User: A phenylalanine on a strand of a bacterial SnoaL-like domain-containing protein lies amid a largely polar site. How does this 91-residue minibinder meet that target?

Target: MKNSAKTVVEKMFSAFSSGDVEKFVATVSNDTVWIYHGTQIIPAGTFEKKEGVRTFFTNILERTEIINFEPQQYIVEGNMVVVLGREHQKVKRSGRELKQKWVQIYTVENDLITKMEEFATSEEVE

Starting binder: SEEEEEEDNKTVIKIVMELEREVFRAKEKGAKKIDFKALKRRVLKKYAGKIKRPKVRIVVRGGRLIVSFFFGDDAVARFAFDVSDLDDLLN

Predicted complex (target, then binder):
């Protein structure tokens, strides 16, 4: 039975929130493309295939502690899911905290994420 | 293998973090120029025996330092750092 595109994205967010890298990677297709456009604080990146997505998430886990990850609004059109949300994280090396407002755009095919594109702002708390 | 992929991923992140640190230090000191060729050589030499599968390419283009990790011919991860406020020492 095929899952809705939103359900697939929510499964990925669940894996993200639990810090489970392999469960996270299992939500994407073999040829997935993930694009993060960066902020003034966080560098841009492009991550392809399951290996690239593993690097994407591993980088987050190695560098940050996620204090709050909050998808707030979903806009669903066919196999595309646009999610607006917020994130509060602590940078492990410096202890500084960042708040982000983001838009994440997902394309889902055959119950797997084939593309993610993210636009965000980041600001240091305090 | 999964073990090989995990080790390579950790090394990839270490390379990215080291490049980020070097750029940050230069900016913090108020440097206007950086020797990108020397930076690339030092980082690649430091990690030469520690990365098994991906080839690493480091380029400076359009005010960005771009680090690409290739498994075979396909780039699987690219990181880009803003270096528009720094000039290459050799150019």
């Amino acid at each position: 039975m095929k899952n809705s595109a939103k359900t697939v994205v929510e499964k990925m967010f669940s894996a993200f929130s639990s810090g489970d890298v392999e469960k996270f990677v299992a939500t994407v297709s073999n040829d997935t493309v993930w694009i993060y456009h960066g902020t003034q604080i966080i560098p841009a990146g492009t991550f392809e295939k399951k290996e690239g997505v593993r690097t994407f998430f591993t980088n987050i886990l190695e560098r940050t502690e996620i204090i709050n990850f909050e998808p707030q609004q979903y806009i669903v059109e066919g196999n595309m899911v646009v999610v607006l949300g917020r994130e509060h994280q602590k940078v492990k090396r410096s202890g500084r905290e960042l708040k982000q407002k983001w838009v994440q755009i997902y394309t889902v095919e055959n119950d797997l994420i084939t593309k993610m594109e993210e636009f965000a702002t980041s600001e240091e708390v305090e | 293998s999964e073990e090989e992929e995990e080790e390579d991923n950790k090394t990839v992140i270490k390379i990215v973090m080291e490049l980020e640190r070097e750029v940050f230090r230069a900016k913090e000191k108020g440097a206007k120029k950086i020797d990108f060729k020397a930076l690339k050589r030092r980082v690649l030499k430091k990690y030469a025996g520690k990365i098994k599968r991906p080839k690493v390419r480091i380029v400076v283009r359009g005010g960005r330092l771009i680090v690409s990790f290739f498994f075979g011919d396909d780039a699987v991860a690219r990181f880009a750092f803003d270096v528009s406020d720094l000039d290459d020492l050799l150019n």

Expert: The structures and binding effects here are all computed, not measured. The binder's third strand pairs with the target strand carrying that residue, Phe47, while its first helix lies along the target helix running from Glu51 to Arg63.

User: What does the binder mutation F79A do?

Expert: Predicted affinity decreases sharply. Phe79, on the binder's third strand, rests against the target's Phe47 and Thr55. Alanine removes the ring, probably leaving a hollow, and no reliable binding arrangement is predicted.

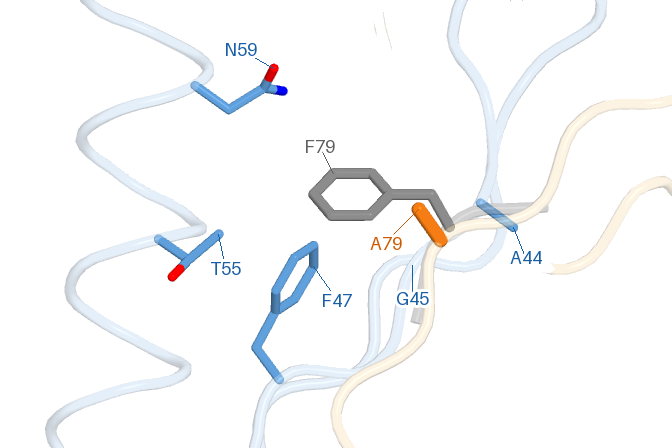
F79A is overlaid on the earlier pose, with the old side chain gray, the new one orange, and target residues including Phe47 and Thr55 blue. In every panel, a dashed line is a polar contact in that particular model; some don't hold up in repeat predictions, and the text doesn't count them.

User: What about F71G with A75N?

Expert: This design ranks far below the start and cannot be placed confidently. The binder's Phe71, on the second strand, lies against target Glu51, whereas its Ala75 only grazes target Glu48. Glycine removes packing and may loosen the strand, though either mutation could contribute.

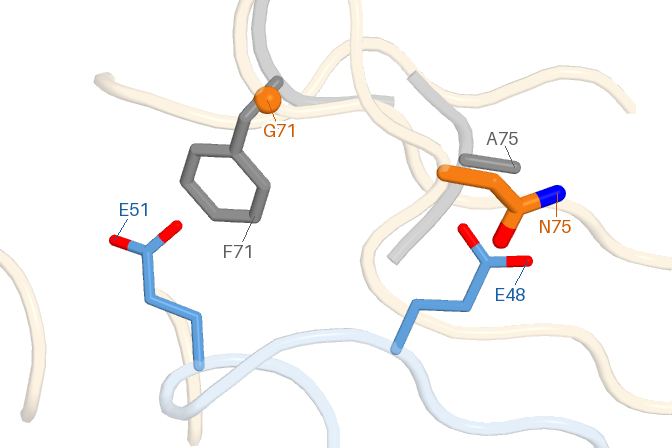
F71G and A75N are overlaid on the earlier pose beside target Glu48 and Glu51.

User: And E20D with R53N?

Expert: The predicted effect is strongly negative. The binder starts with salt bridges from helical Glu20 to target Arg63 and from loop residue Arg53 to target Glu51. Shortening one side chain and neutralizing the other could weaken both, perhaps explaining why no convincing complex emerges.

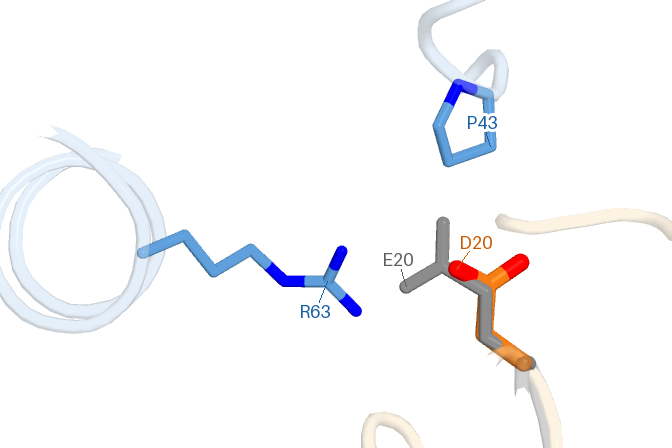
E20D is superimposed on the earlier pose near target Pro43 and Arg63.

User: How do R53E and F79L fare?

Expert: The modelled interface deteriorates badly, leaving the binder's position uncertain. R53E puts a negative charge where arginine paired with target Glu51, and leucine offers target Phe47 and Thr55 less surface than a ring. Both are plausible costs.

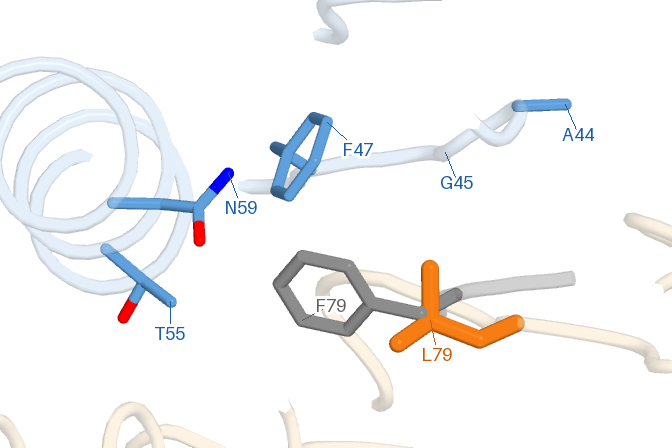
F79L is laid onto the earlier pose by target Phe47, Thr55 and Asn59.

User: What happens with N9E and F79I?

Expert: The design ranks much lower, again without a dependable placement. Asn9, in the binder's first helix, hydrogen-bonds to target Thr55 and touches target Arg54. Glutamate's side chain cannot donate a hydrogen bond, and branched isoleucine may fit poorly where the flat ring met target Phe47. Their effects cannot be separated.

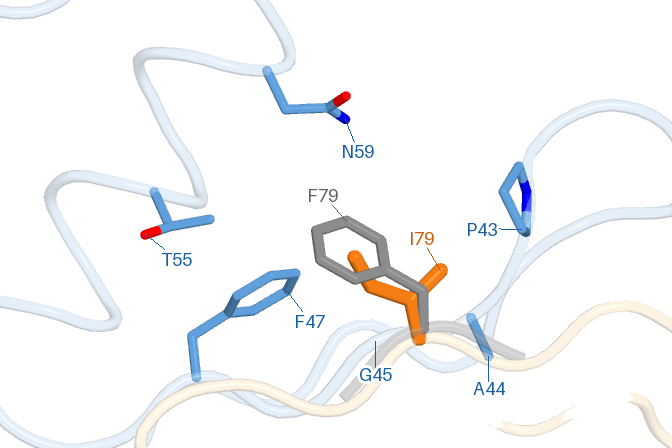
F79I is overlaid on the earlier pose near target Phe47 and Thr55.

User: What about R21D with V76N?

Expert: Predicted affinity increases, making this the best design so far, and both mutations carry forward. Arg21, in the binder's first helix, hardly reaches target Arg93, whereas aspartate contacts it and forms a salt bridge. Exchanging a like charge for an opposite one probably explains the gain. Binder position 76 keeps its backbone hydrogen bond to target Glu48 with either residue.

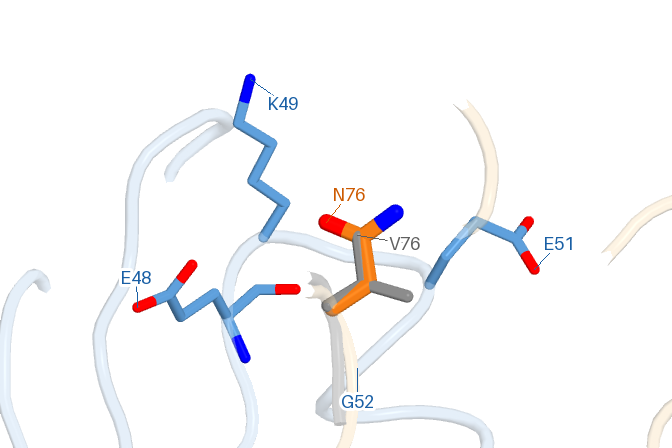
V76N appears with target Glu48, Lys49, Glu51 and Gly52.

User: What does M17R do to that design?

Expert: Its predicted effect is negative. The binder's helical Met17 nestles against target Arg63 and Arg93, with a backbone hydrogen bond to the latter. Arginine scarcely contacts either. A neutral, flexible chain can lie along their hydrocarbon stems, while another positive charge is probably repelled.

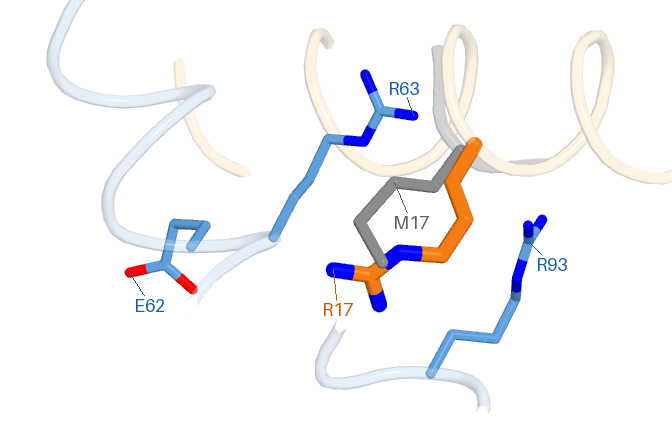
M17R is shown with target Glu62, Arg63 and Arg93.

User: And R53A with R78K?

Expert: That ranks lower than the best design so far. Alanine gives up the binder loop's salt bridge to target Glu51, while lysine on the third strand preserves the backbone bond to target Thr46. The lost bridge is the visible difference, but the lysine may also matter.

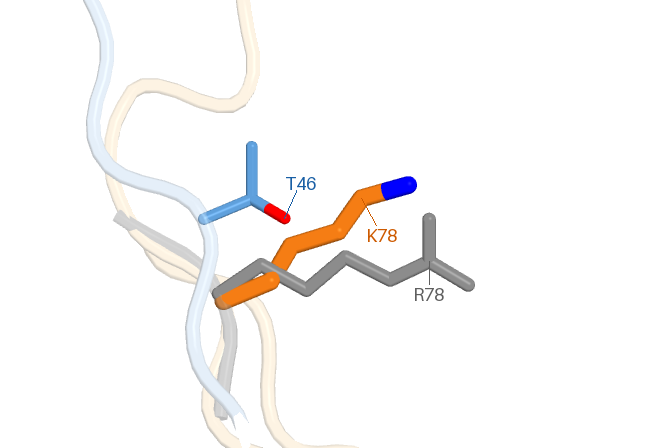
R78K is shown beside target Thr46.

User: How does F81D fare?

Expert: Predicted affinity decreases steeply, and no trustworthy complex remains. Phe81, on the binder's third strand, covers target Pro43. Aromatic rings stack well against proline, whereas a small, charged aspartate probably cannot replace that nonpolar contact.

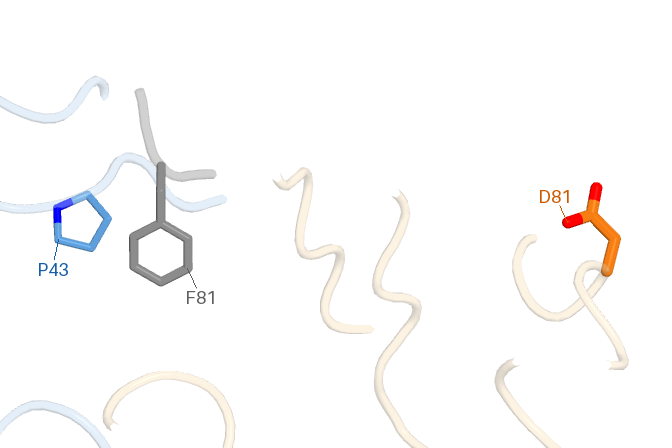
F81D is superimposed on the earlier pose at target Pro43.

User: What if N9E is paired with F79L?

Expert: The predicted effect is strongly negative, with no clear docking position. In the best design so far, Asn9 hydrogen-bonds to target Thr55 and touches Thr58, while binder Phe79 meets target Phe47, Thr55 and Asn59. Every design replacing that ring ranks far lower, although only F79A tests its loss alone.

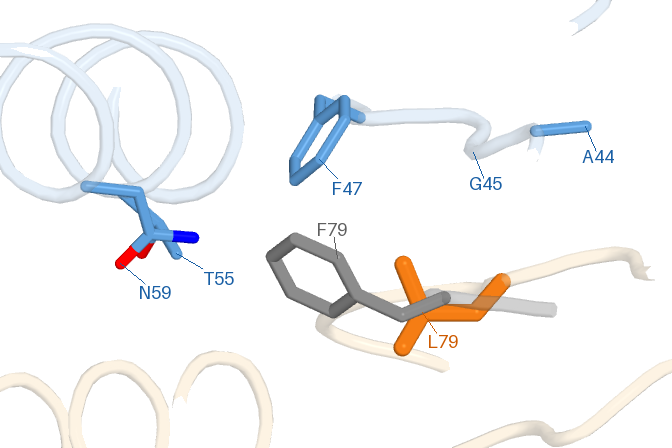
F79L appears with target Phe47, Thr55 and Asn59.

User: What about F69Y with A80S?

Expert: The modelled interface improves, and both mutations are kept. On the binder's second strand, Phe69 has no consistent target contact, but tyrosine reaches target Thr55, perhaps through its added hydroxyl. Binder Ser80 retains alanine's backbone bond to target Ala44. Elsewhere, binder Glu20 gains contact with target Pro43, while binder Ile13 loses target Arg63 and binder Arg53 loses its bridge to target Glu51. Neither mutation can take sole credit.

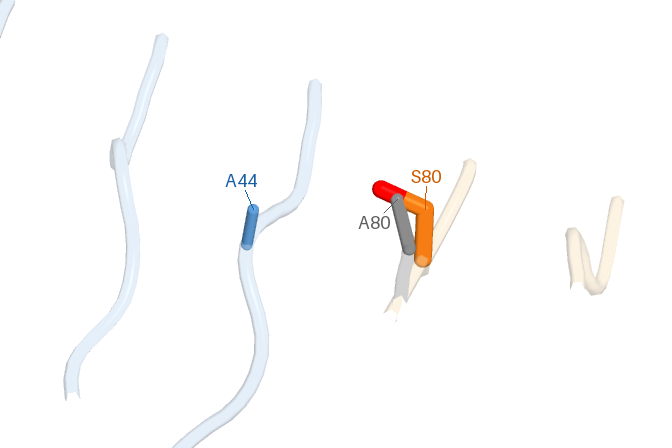
A80S is shown next to target Ala44.

User: What follows from D21W and N76L?

Expert: This design ranks far lower. Tryptophan only brushes target Arg93, forfeiting the salt bridge made by binder Asp21. Leucine keeps the backbone bond to target Glu48 and adds contact with target Glu51. The lost charge pair seems the likelier cause, though leucine is not tested alone.

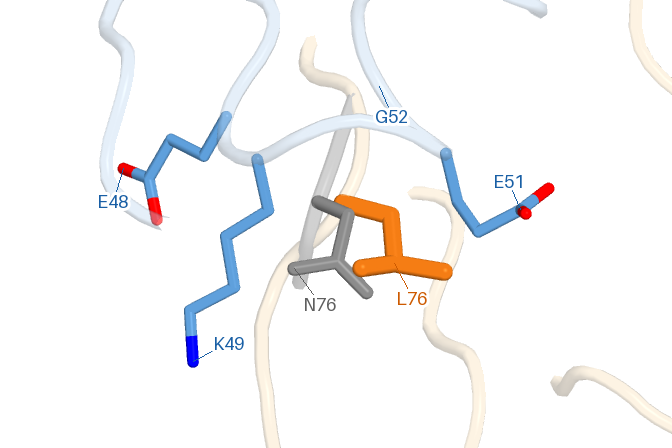
N76L appears among target Glu48, Lys49, Glu51 and Gly52.

User: And N76V by itself?

Expert: Predicted affinity increases, so the starting valine returns in the best design so far. It keeps the backbone bond to target Glu48 and now fits against target Glu51 and Gly52. Binder Glu5 and Asp74 also gain contact with target Arg54 and Lys49, respectively. Valine's compact shape and preference for strands probably help. This also suggests that R21D supplied the earlier gain when paired with V76N.

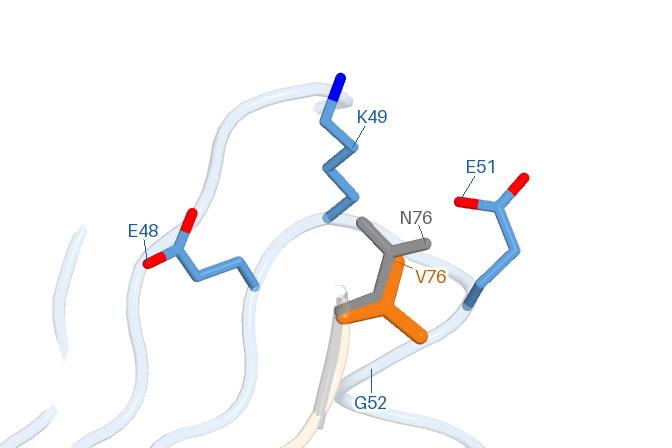
N76V is drawn with target Glu48, Lys49, Glu51 and Gly52.

User: How about I13Y with D21Q?

Expert: The modelled interface deteriorates severely, and the binder has no reliable placement. Its Ile13, in the first helix, sits against target Thr58, Asn59 and Glu62, where tyrosine may be too bulky. Neutral glutamine also cannot reproduce the salt bridge to target Arg93, so either mutation could be responsible.

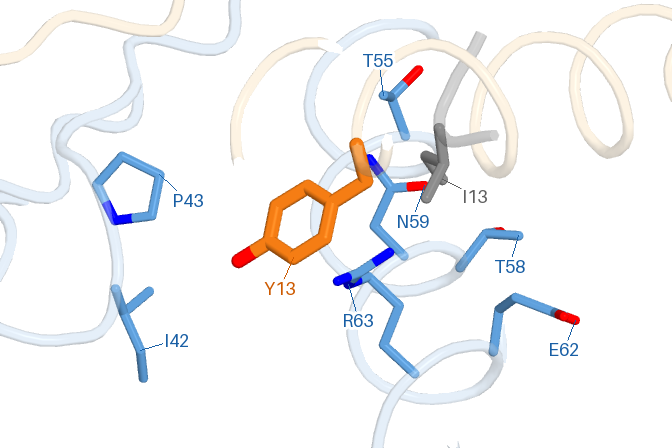
I13Y is shown with target residues including Thr58, Asn59 and Glu62.

User: What does N9K do?

Expert: Predicted affinity is essentially unchanged, and the binder keeps Asn9. Lysine exchanges the hydrogen bond to target Thr55 and contact with Thr58 for a salt bridge to target Glu51, while lying against target Arg54 and Thr55. Binder Glu20 gains a bridge to target Arg93, but binder Glu5 loses its bridge and packing with target Arg54. The gains and losses appear to cancel.

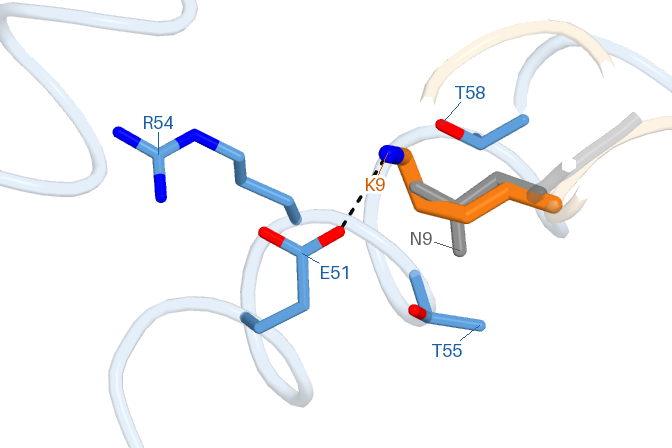
N9K appears with target Glu51, Arg54, Thr55 and Thr58.

User: And I13L with A75I?

Expert: The predicted effect is large and negative. Leucine retains contact with target Thr58 and Asn59 but loses Glu62, while binder position 75 still only skims target Glu48. Binder Tyr69 gains a hydrogen bond to target Glu51, and binder Glu5 loses packing with target Arg54. Isoleucine's shape may matter at position 13, but these modest shifts do not fully explain the drop.

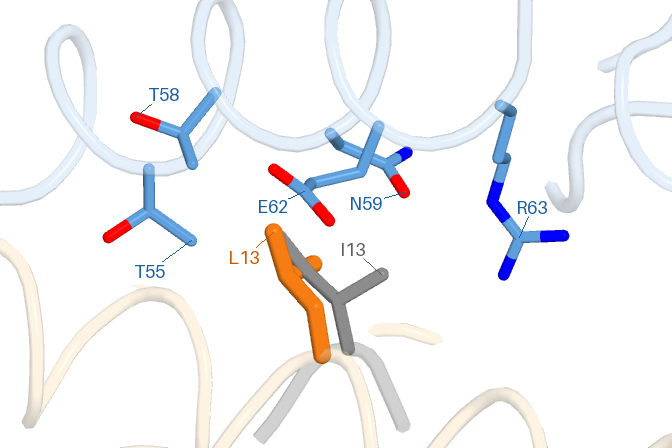
I13L is drawn with target residues including Thr58, Asn59 and Glu62.

User: How does R78A fare?

Expert: It ranks lower, although the backbone bond to target Thr46 survives. Binder Val76 loses contact with target Glu51 and Gly52, and binder Glu5 loses packing with target Arg54 and sits near the like-charged Glu51. In return, binder Asn9 hydrogen-bonds to that glutamate and binder Tyr69 touches target Thr55. Arginine may support the strand's seating indirectly, since its own contact does not explain the result.

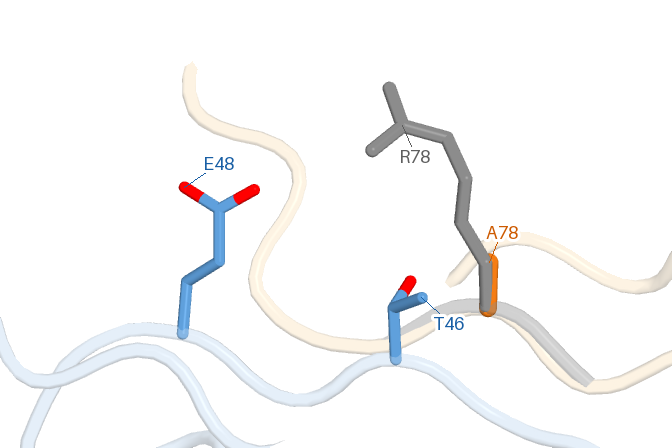
R78A is shown beside target Thr46 and Glu48.

User: What about D21E?

Expert: The design ranks about level, so the binder retains Asp21. Both acids form the salt bridge to target Arg93, suggesting that charge matters more here than side-chain length.

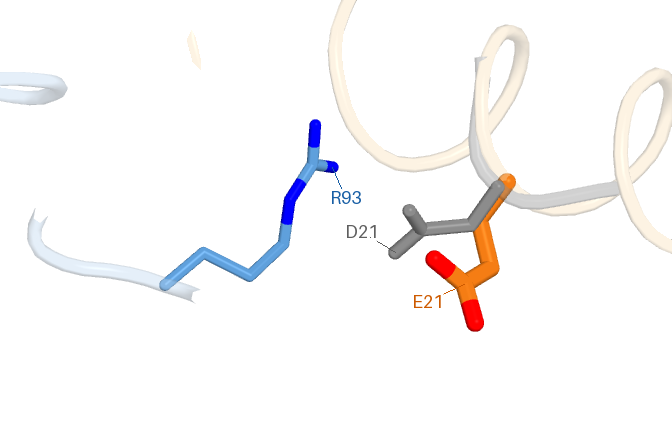
D21E appears with target Arg93.

User: Which design is best overall?

Expert: The one carrying R21D, F69Y and A80S, with Val76 restored. It ranks far higher than the start, and its interface is predicted with confidence.

Final binder: SEEEEEEDNKTVIKIVMELEDEVFRAKEKGAKKIDFKALKRRVLKKYAGKIKRPKVRIVVRGGRLIVSYFFGDDAVARFSFDVSDLDDLLN

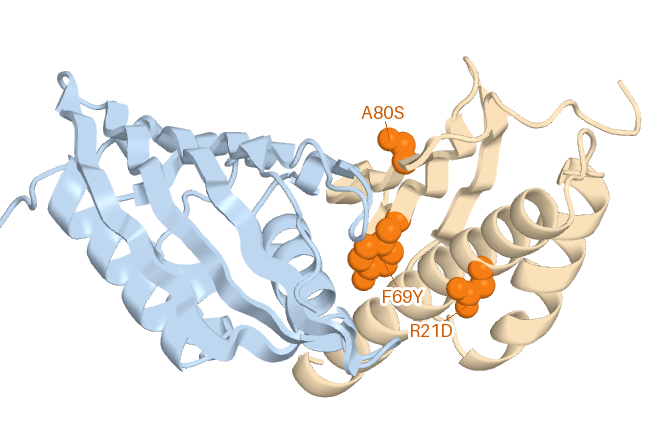
The whole final complex shows the target in pale blue and the binder in pale orange, with side chains that differ from the start as orange spheres.

User: What does this target want from a binder?

Expert: The predictions favor a strand whose positions 76, 78 and 80 pair with the backbone of target Glu48, Thr46 and Ala44. Along it, they favor phenylalanine at 79 against target Phe47 and Thr55, another at 81 over target Pro43, compact valine at 76, and arginine over alanine at 78. Binder Tyr69 and Ser80 are supported only as a pair.

On the binder's helix, they favor isoleucine at 13, neutral methionine at 17, and either acid at 21 facing target Arg93. Position 9 accepts asparagine or lysine. Binder Glu20 pairs with target Arg63 and binder Phe71 rests on target Glu51, although the evidence for these, as for Ile13, comes from combined mutations. The predictions argue against shrinking the interface rings, losing the acid at 21, or placing positive charge beside the target's Arg63 and Arg93.